Mutating a nanobody against a fungal glutaredoxin-like protein

The target is a glutaredoxin-like protein from Fungi incertae sedis.

Target sequence: MAFRSARHVVTLFTKAGQCSLCDEAKHALLRLRKQVDFELKEVDILERENAEFRRLYQYDIPVIHVNGKPAQKHRVVEEKLYRLLTQS

Starting nanobody, numbered sequentially along its chain: QVQLQESGGGLVQAGGSLRLSCAASRSTSGINSVNWYRQPPGMQRELVATIYNDGGTHYADSVKGRFTISRDRARNTVYLQMNSLKPEDTGVYYCNAHEETEEEIGWEDYWGQGTQVTVSS

All structures and binding effects described here are computed rather than measured.

1. The first mutant, G56R/I105Q, ranks worse than the starting design. It adds a long, positive side chain to the nanobody's CDR2 loop and swaps a hydrophobic one for an amide in CDR3. Neither design can be placed reliably on the target, so contacts cannot explain the result.

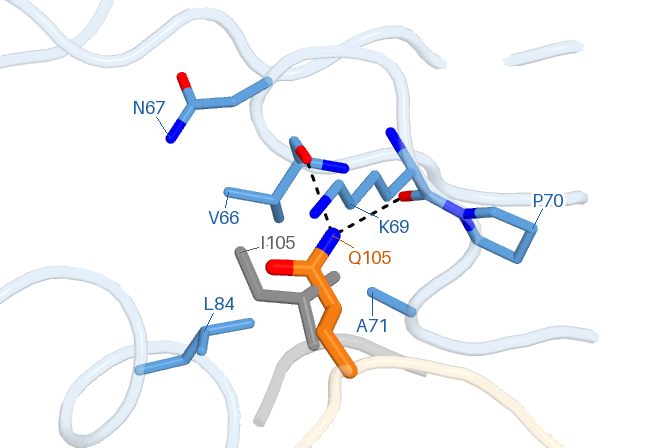
I105Q near target Val66, Lys69, Pro70 and Ala71, with the old side chain in gray, the new one in orange and target residues in blue. These views use one predicted model apiece and draw its polar contacts as dashes; the description keeps to bonds found in a majority of the models.

2. N32G/E102Q/I105R also ranks worse than the start. It removes a side chain from CDR1 and makes CDR3 more positive. The binding mode remains uncertain, leaving no structural explanation, and the starting design stays.

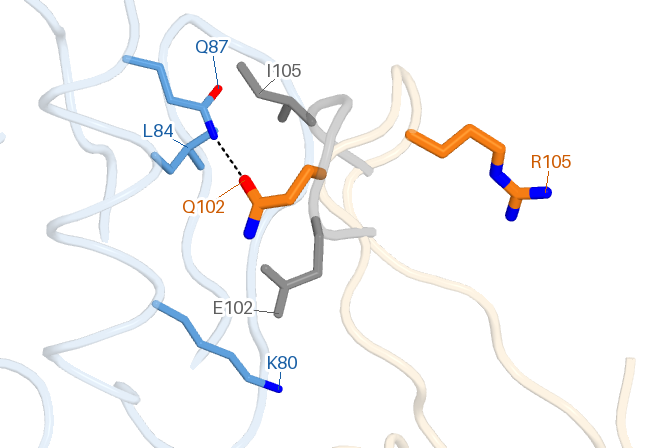
I105R and E102Q near target Lys80, Leu84 and Gln87, with the old binder laid onto the new pose.

3. T101F/E102M is predicted to strengthen binding and becomes the best design so far. The nanobody now has a well-defined position, with Met102 in CDR3 resting against Lys80 on a target helix, while Phe101 finds no lasting partner. Methionine can pair with the hydrocarbon stem of a lysine, but either mutation could be responsible for the gain.

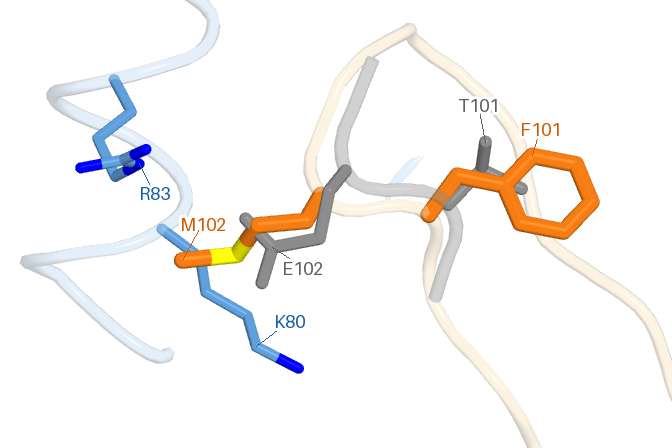
E102M and T101F beside target Lys80 and Arg83.

4. Adding N32D/Y52F/I105Q is predicted to boost binding, and all three are kept. Where Asn32 only grazes target Lys80, Asp32 forms a salt bridge with it and touches Val77. Phe52 retains the tyrosine's contacts with target His74 and Arg75 and adds Leu21. Ile105 offers only packing, whereas Gln105 also hydrogen bonds to the target backbone at Val66, Lys69 and Pro70. An amide seems well suited to this exposed backbone, although the same mutation is part of mutant 1, so any benefit may depend on context.

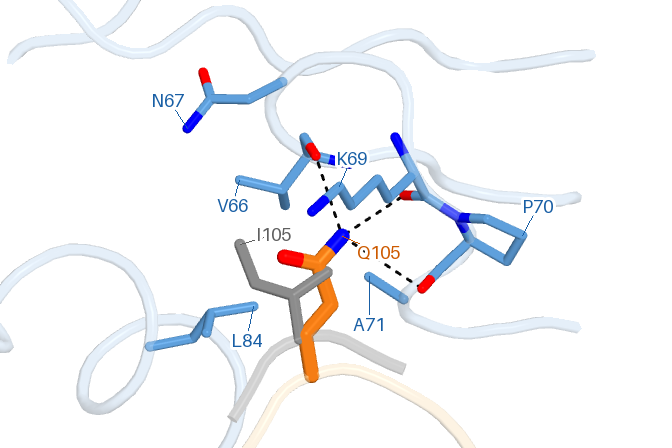
I105Q among target Val66, Lys69, Pro70, Ala71 and Leu84.

5. E100K/G106S/D109E ranks far worse than mutant 4. Before the change, Glu100 hydrogen bonds to target Gln72, Lys80 and the backbone of Lys73, Asp109 forms a salt bridge with target Lys73, and Gly106 skims target Pro70 and Ala71. Afterward, no reliable complex emerges. Placing a lysine near two target lysines may cause repulsion, though the other mutations could contribute.

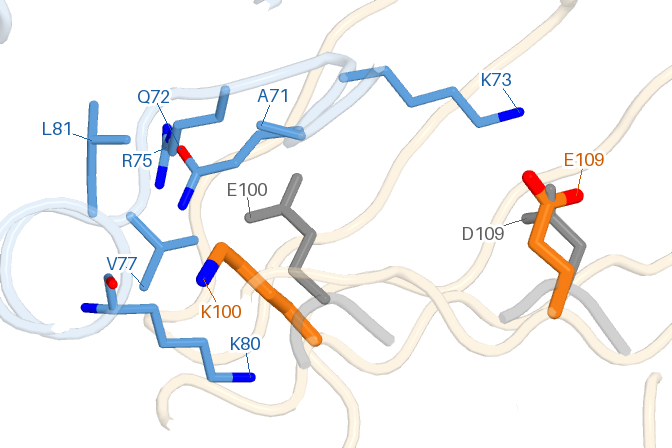
E100K and D109E laid onto the earlier design's pose, near target Gln72, Lys73 and Lys80.

6. F52Y/E100A/E103Q is predicted to weaken binding. Tyr52 keeps target Arg75 but loses Leu21 and His74. Ala100 cannot make the glutamate's side-chain hydrogen bonds, and neutral Gln103 gives up a salt bridge to target Arg83. Framework Tyr37 also loses its bond to target Asp60, and new hydrogen bonds elsewhere apparently do not compensate.

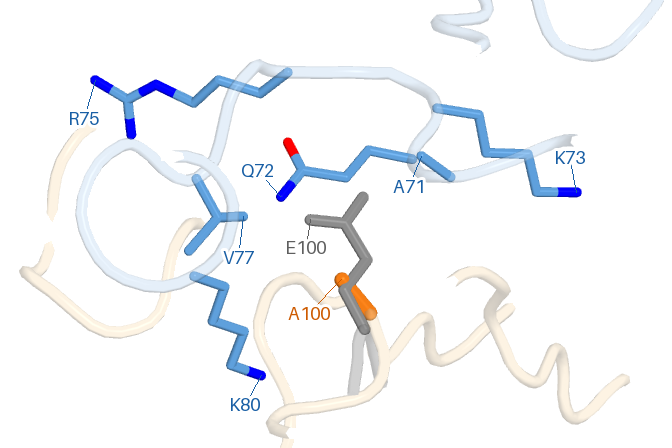
E100A beside target Gln72, Lys73 and Lys80.

7. With H98F/M102E/Q105P, the design ranks worse, so mutant 4 stays. Glu102 forms salt bridges with target Lys80 and Arg83, which methionine only lies against. However, Phe98 loses the histidine's contact with target His74, and Pro105 has no donor to replace the glutamine's bonds to the target backbone. The nanobody's Glu100 loses hydrogen bonds too, and together these losses may outweigh the new charge pairs.

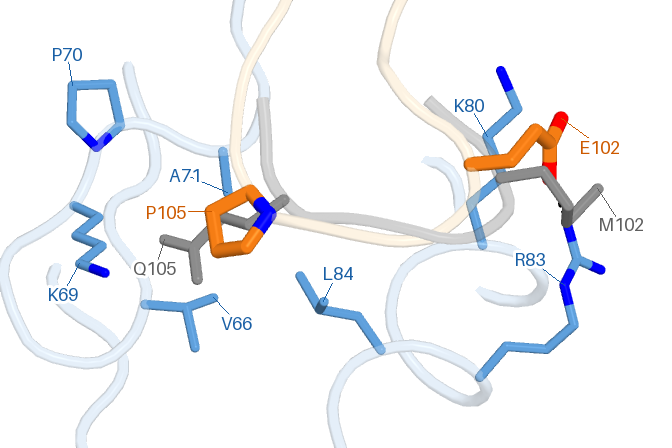
Q105P and M102E with target Val66, Lys69, Pro70, Lys80 and Arg83.

8. N35H/H98L/M102E ranks better and becomes the best design so far. His35 in CDR1 sits against target His74, which the smaller asparagine hardly reaches. Leu98 keeps target Lys73 but lets go of His74, and the restored Glu102 forms a salt bridge with target Arg83. Framework Tyr37 gains a hydrogen bond to the backbone of target Tyr59. The credit cannot be divided, but methionine at 102 is evidently dispensable here.

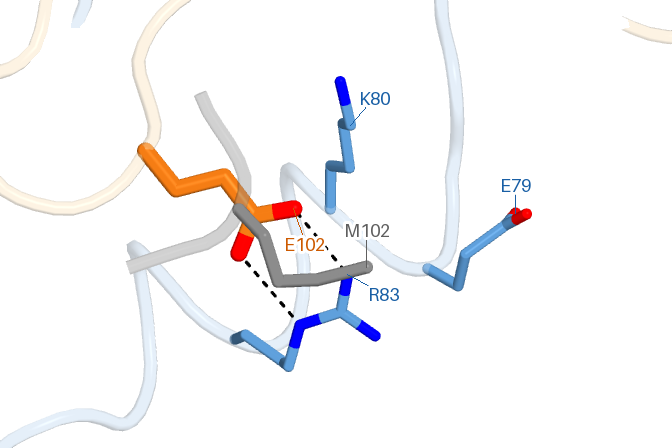
M102E near target Glu79, Lys80 and Arg83.

9. The single mutation E100I is predicted to strengthen binding greatly and is carried forward. Isoleucine gives up the glutamate's hydrogen bond to the backbone of target Lys73, but nestles against both Gln72 and Lys80, and its own backbone bonds to that Lys80. The nanobody's Phe52 also regains target Leu21. Despite its polar surroundings, this spot appears to favor a substantial hydrophobic side chain that can cover the stems of its neighbors.

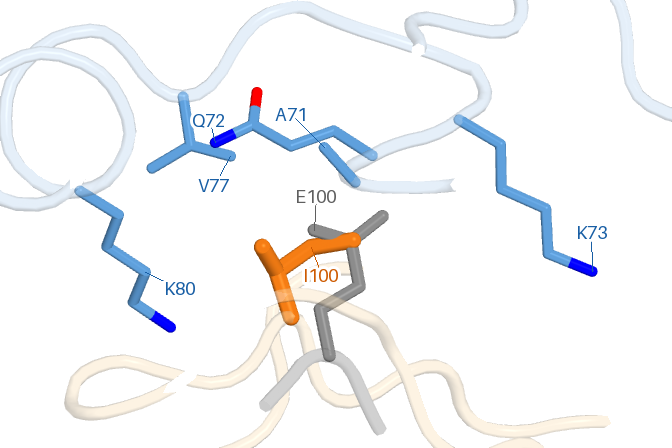
E100I among target Gln72, Lys73, Val77 and Lys80.

10. F52T ranks far worse than mutant 9. The phenyl ring spans target Leu21, His74 and Arg75, whereas little threonine reaches only Arg75. The nanobody's nearby Asp54 also loses its salt bridge to that arginine, suggesting that the ring both fills space and helps align CDR2.

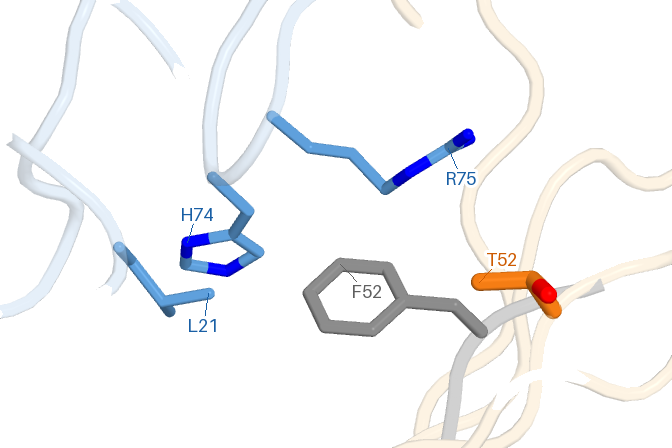
F52T beside target Leu21, His74 and Arg75.

11. F52Y/D54N/D109P is predicted to diminish binding sharply, and the mutant has no dependable placement on the target. It removes the charges behind two salt bridges, from Asp54 to target Arg75 and from Asp109 to target Lys73. It also adds a hydroxyl to the ring at 52 and a rigid proline to CDR3. Any of these could matter.

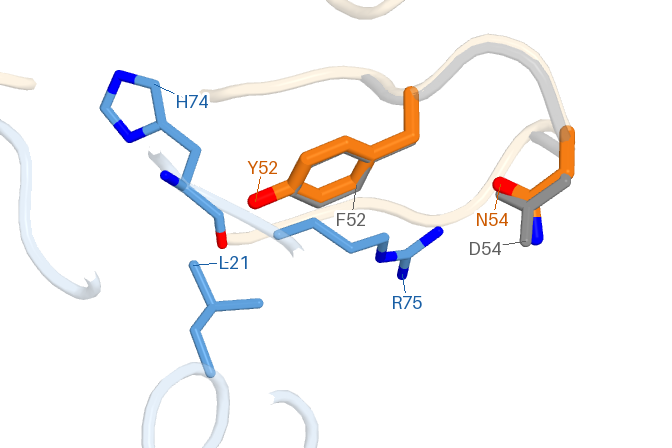
F52Y and D54N laid onto the earlier design's pose, near target Leu21, His74 and Arg75.

12. H35N/F101S/E102L ranks worse, leaving mutant 9 in place. Asn35 loses most of the histidine's contact with target His74. Leu102 lies along target Lys80 and Arg83 but cannot form the glutamate's salt bridge. Position 101 hardly engages the target with either side chain, so the contacts point toward the other two mutations without separating them.

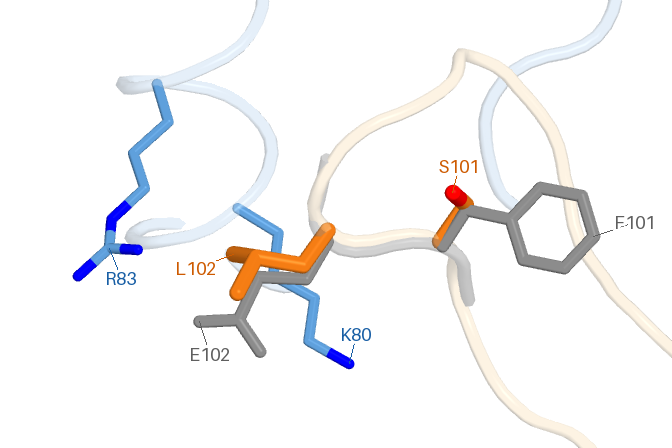
E102L and F101S near target Lys80 and Arg83.

13. E102D/E103K leaves predicted binding about the same and is not kept. The shorter Asp102 preserves the salt bridge to target Arg83, while position 103 only brushes target Gln87 as either glutamate or lysine. Either acid seems adequate at 102, and its neighbor tolerates a charge reversal in this setting.

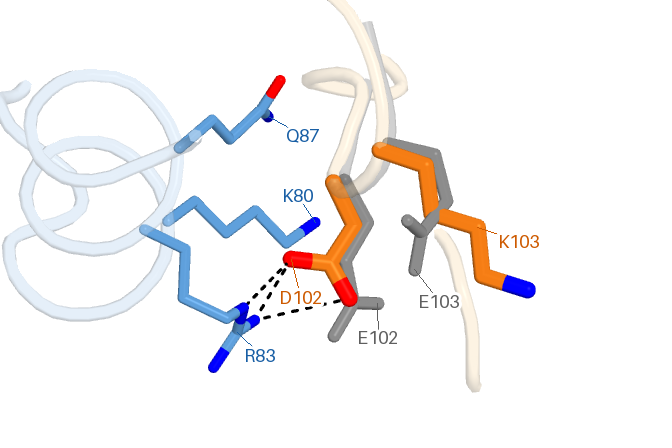
E102D and E103K with target Lys80, Arg83 and Gln87.

14. G56R/H58N is predicted to boost binding, giving a new best design so far. Gly56 has no steady partner, but Arg56 reaches a target helix, hydrogen bonding to Ser20 and forming a salt bridge with Glu24. It also lies against target Arg75, despite their like charges. Asn58 keeps the histidine's contact with target Leu21. Elsewhere, framework Leu47 meets target Tyr59, and Glu103 pairs with target Arg83. The arginine's reach is a plausible explanation, but G56R is never tested alone and also appears in mutant 1.

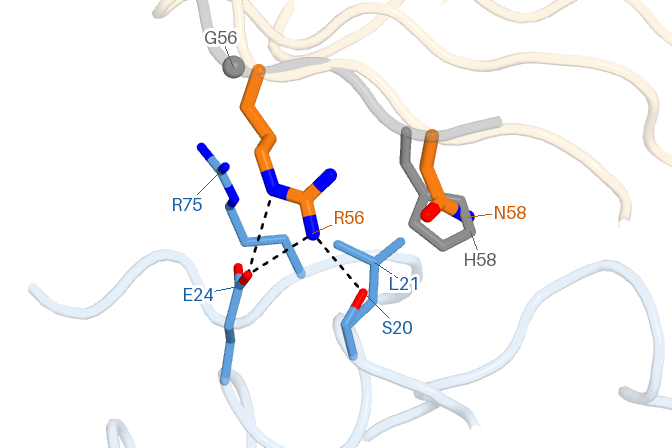
G56R and H58N near target Ser20, Leu21, Glu24 and Arg75.

15. R56S/Q105P ranks about level with mutant 14, which stays. Ser56 trades the arginine's links to target Ser20 and Glu24 for a hydrogen bond to Arg75, and Pro105 drops the glutamine's bonds to the target backbone. New hydrogen bonds may make up the difference: Asn58 picks up target Ser20, and Gly106 pairs backbone to backbone with target Pro70 and Ala71.

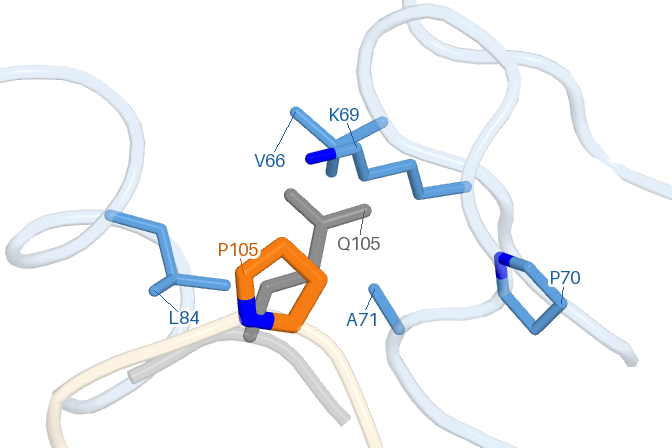
Q105P beside target Val66, Lys69, Pro70 and Ala71.

16. G30S/H35N/Q105P is predicted to weaken binding. Position 30 makes no lasting contact before or after, Asn35 largely withdraws from target His74, and Pro105 again forfeits the glutamine's hydrogen bonds. Framework Tyr37 and Leu47 lose their contacts with target Tyr59 as well. Because mutant 15 tolerates the proline and mutant 12 also carries H35N, losing the histidine is a reasonable, though unproven, suspect.

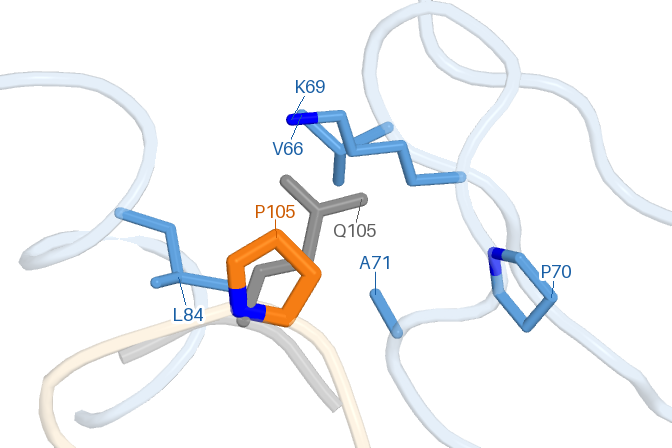
Q105P with target Val66, Lys69, Pro70, Ala71 and Leu84.

17. F52L ranks far worse than mutant 14. Like threonine, leucine holds on to target Arg75 but loses Leu21 and His74, and the salt bridge from the nanobody's Asp54 disappears again. Hydrogen bonds from Tyr37 to target Asp60 and from Arg56 to target Ser20 also go. Hydrophobicity alone seems insufficient here, and the breadth of a flat ring probably matters.

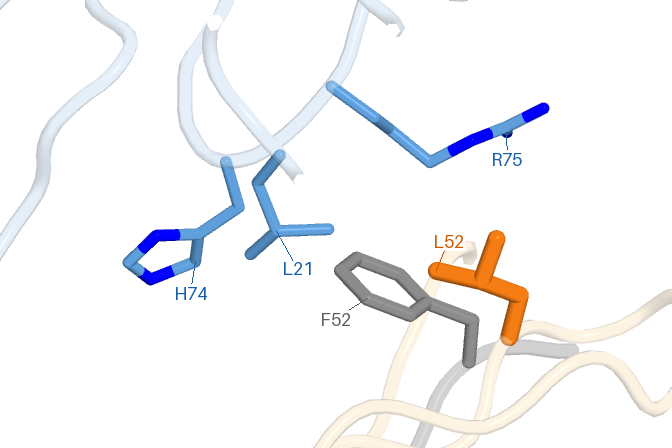
F52L beside target Leu21, His74 and Arg75.

The best design overall is mutant 14, which carries N32D/N35H/Y52F/G56R/H58N/H98L/E100I/T101F/I105Q. It ranks far better than the start and has a confidently predicted interface.

Final sequence: QVQLQESGGGLVQAGGSLRLSCAASRSTSGIDSVHWYRQPPGMQRELVATIFNDGRTNYADSVKGRFTISRDRARNTVYLQMNSLKPEDTGVYYCNALEIFEEEQGWEDYWGQGTQVTVSS

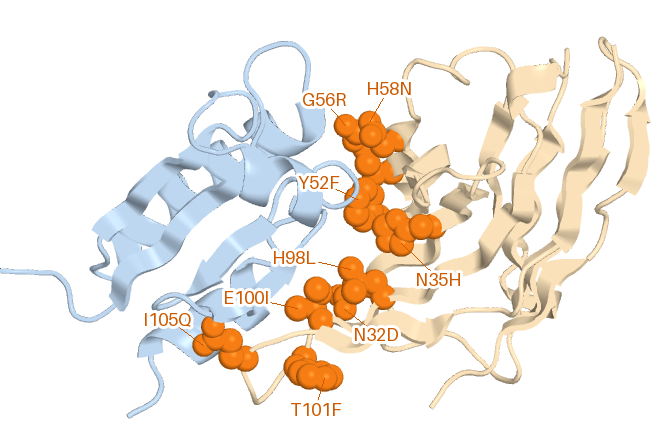
The whole final complex, with the target in pale blue, the binder in pale orange and side chains that differ from the start as orange spheres.

What does this target want from a binder? The predictions most clearly favor two hydrophobic side chains, each tested by single mutations. Phe52 spans target Leu21, His74 and Arg75, and Ile100 fits against target Gln72 and Lys80.

Around them, the predictions favor acids facing the target's positive residues: Asp32 with Lys80, Asp54 with Arg75, Asp109 with Lys73, and glutamate or aspartate at 102 with Arg83. They also favor His35 against target His74, although all of this evidence comes from combined mutations. Arg56 and Gln105 add polar contacts but can be replaced together by serine and proline with little change. The unchanged Trp107 covers the target strand from Pro70 to Lys73, while framework Tyr37, Gln44, Glu46 and Leu47 gather around target Tyr59.

Above all, the predictions argue against threonine or leucine at 52. Combinations that put lysine at 100 or remove the acids at 54 and 109 together also rank far worse, and those that return position 35 to asparagine rank worse. The favored binder fills the two hydrophobic sites and meets the surrounding lysines and arginines with negative charge.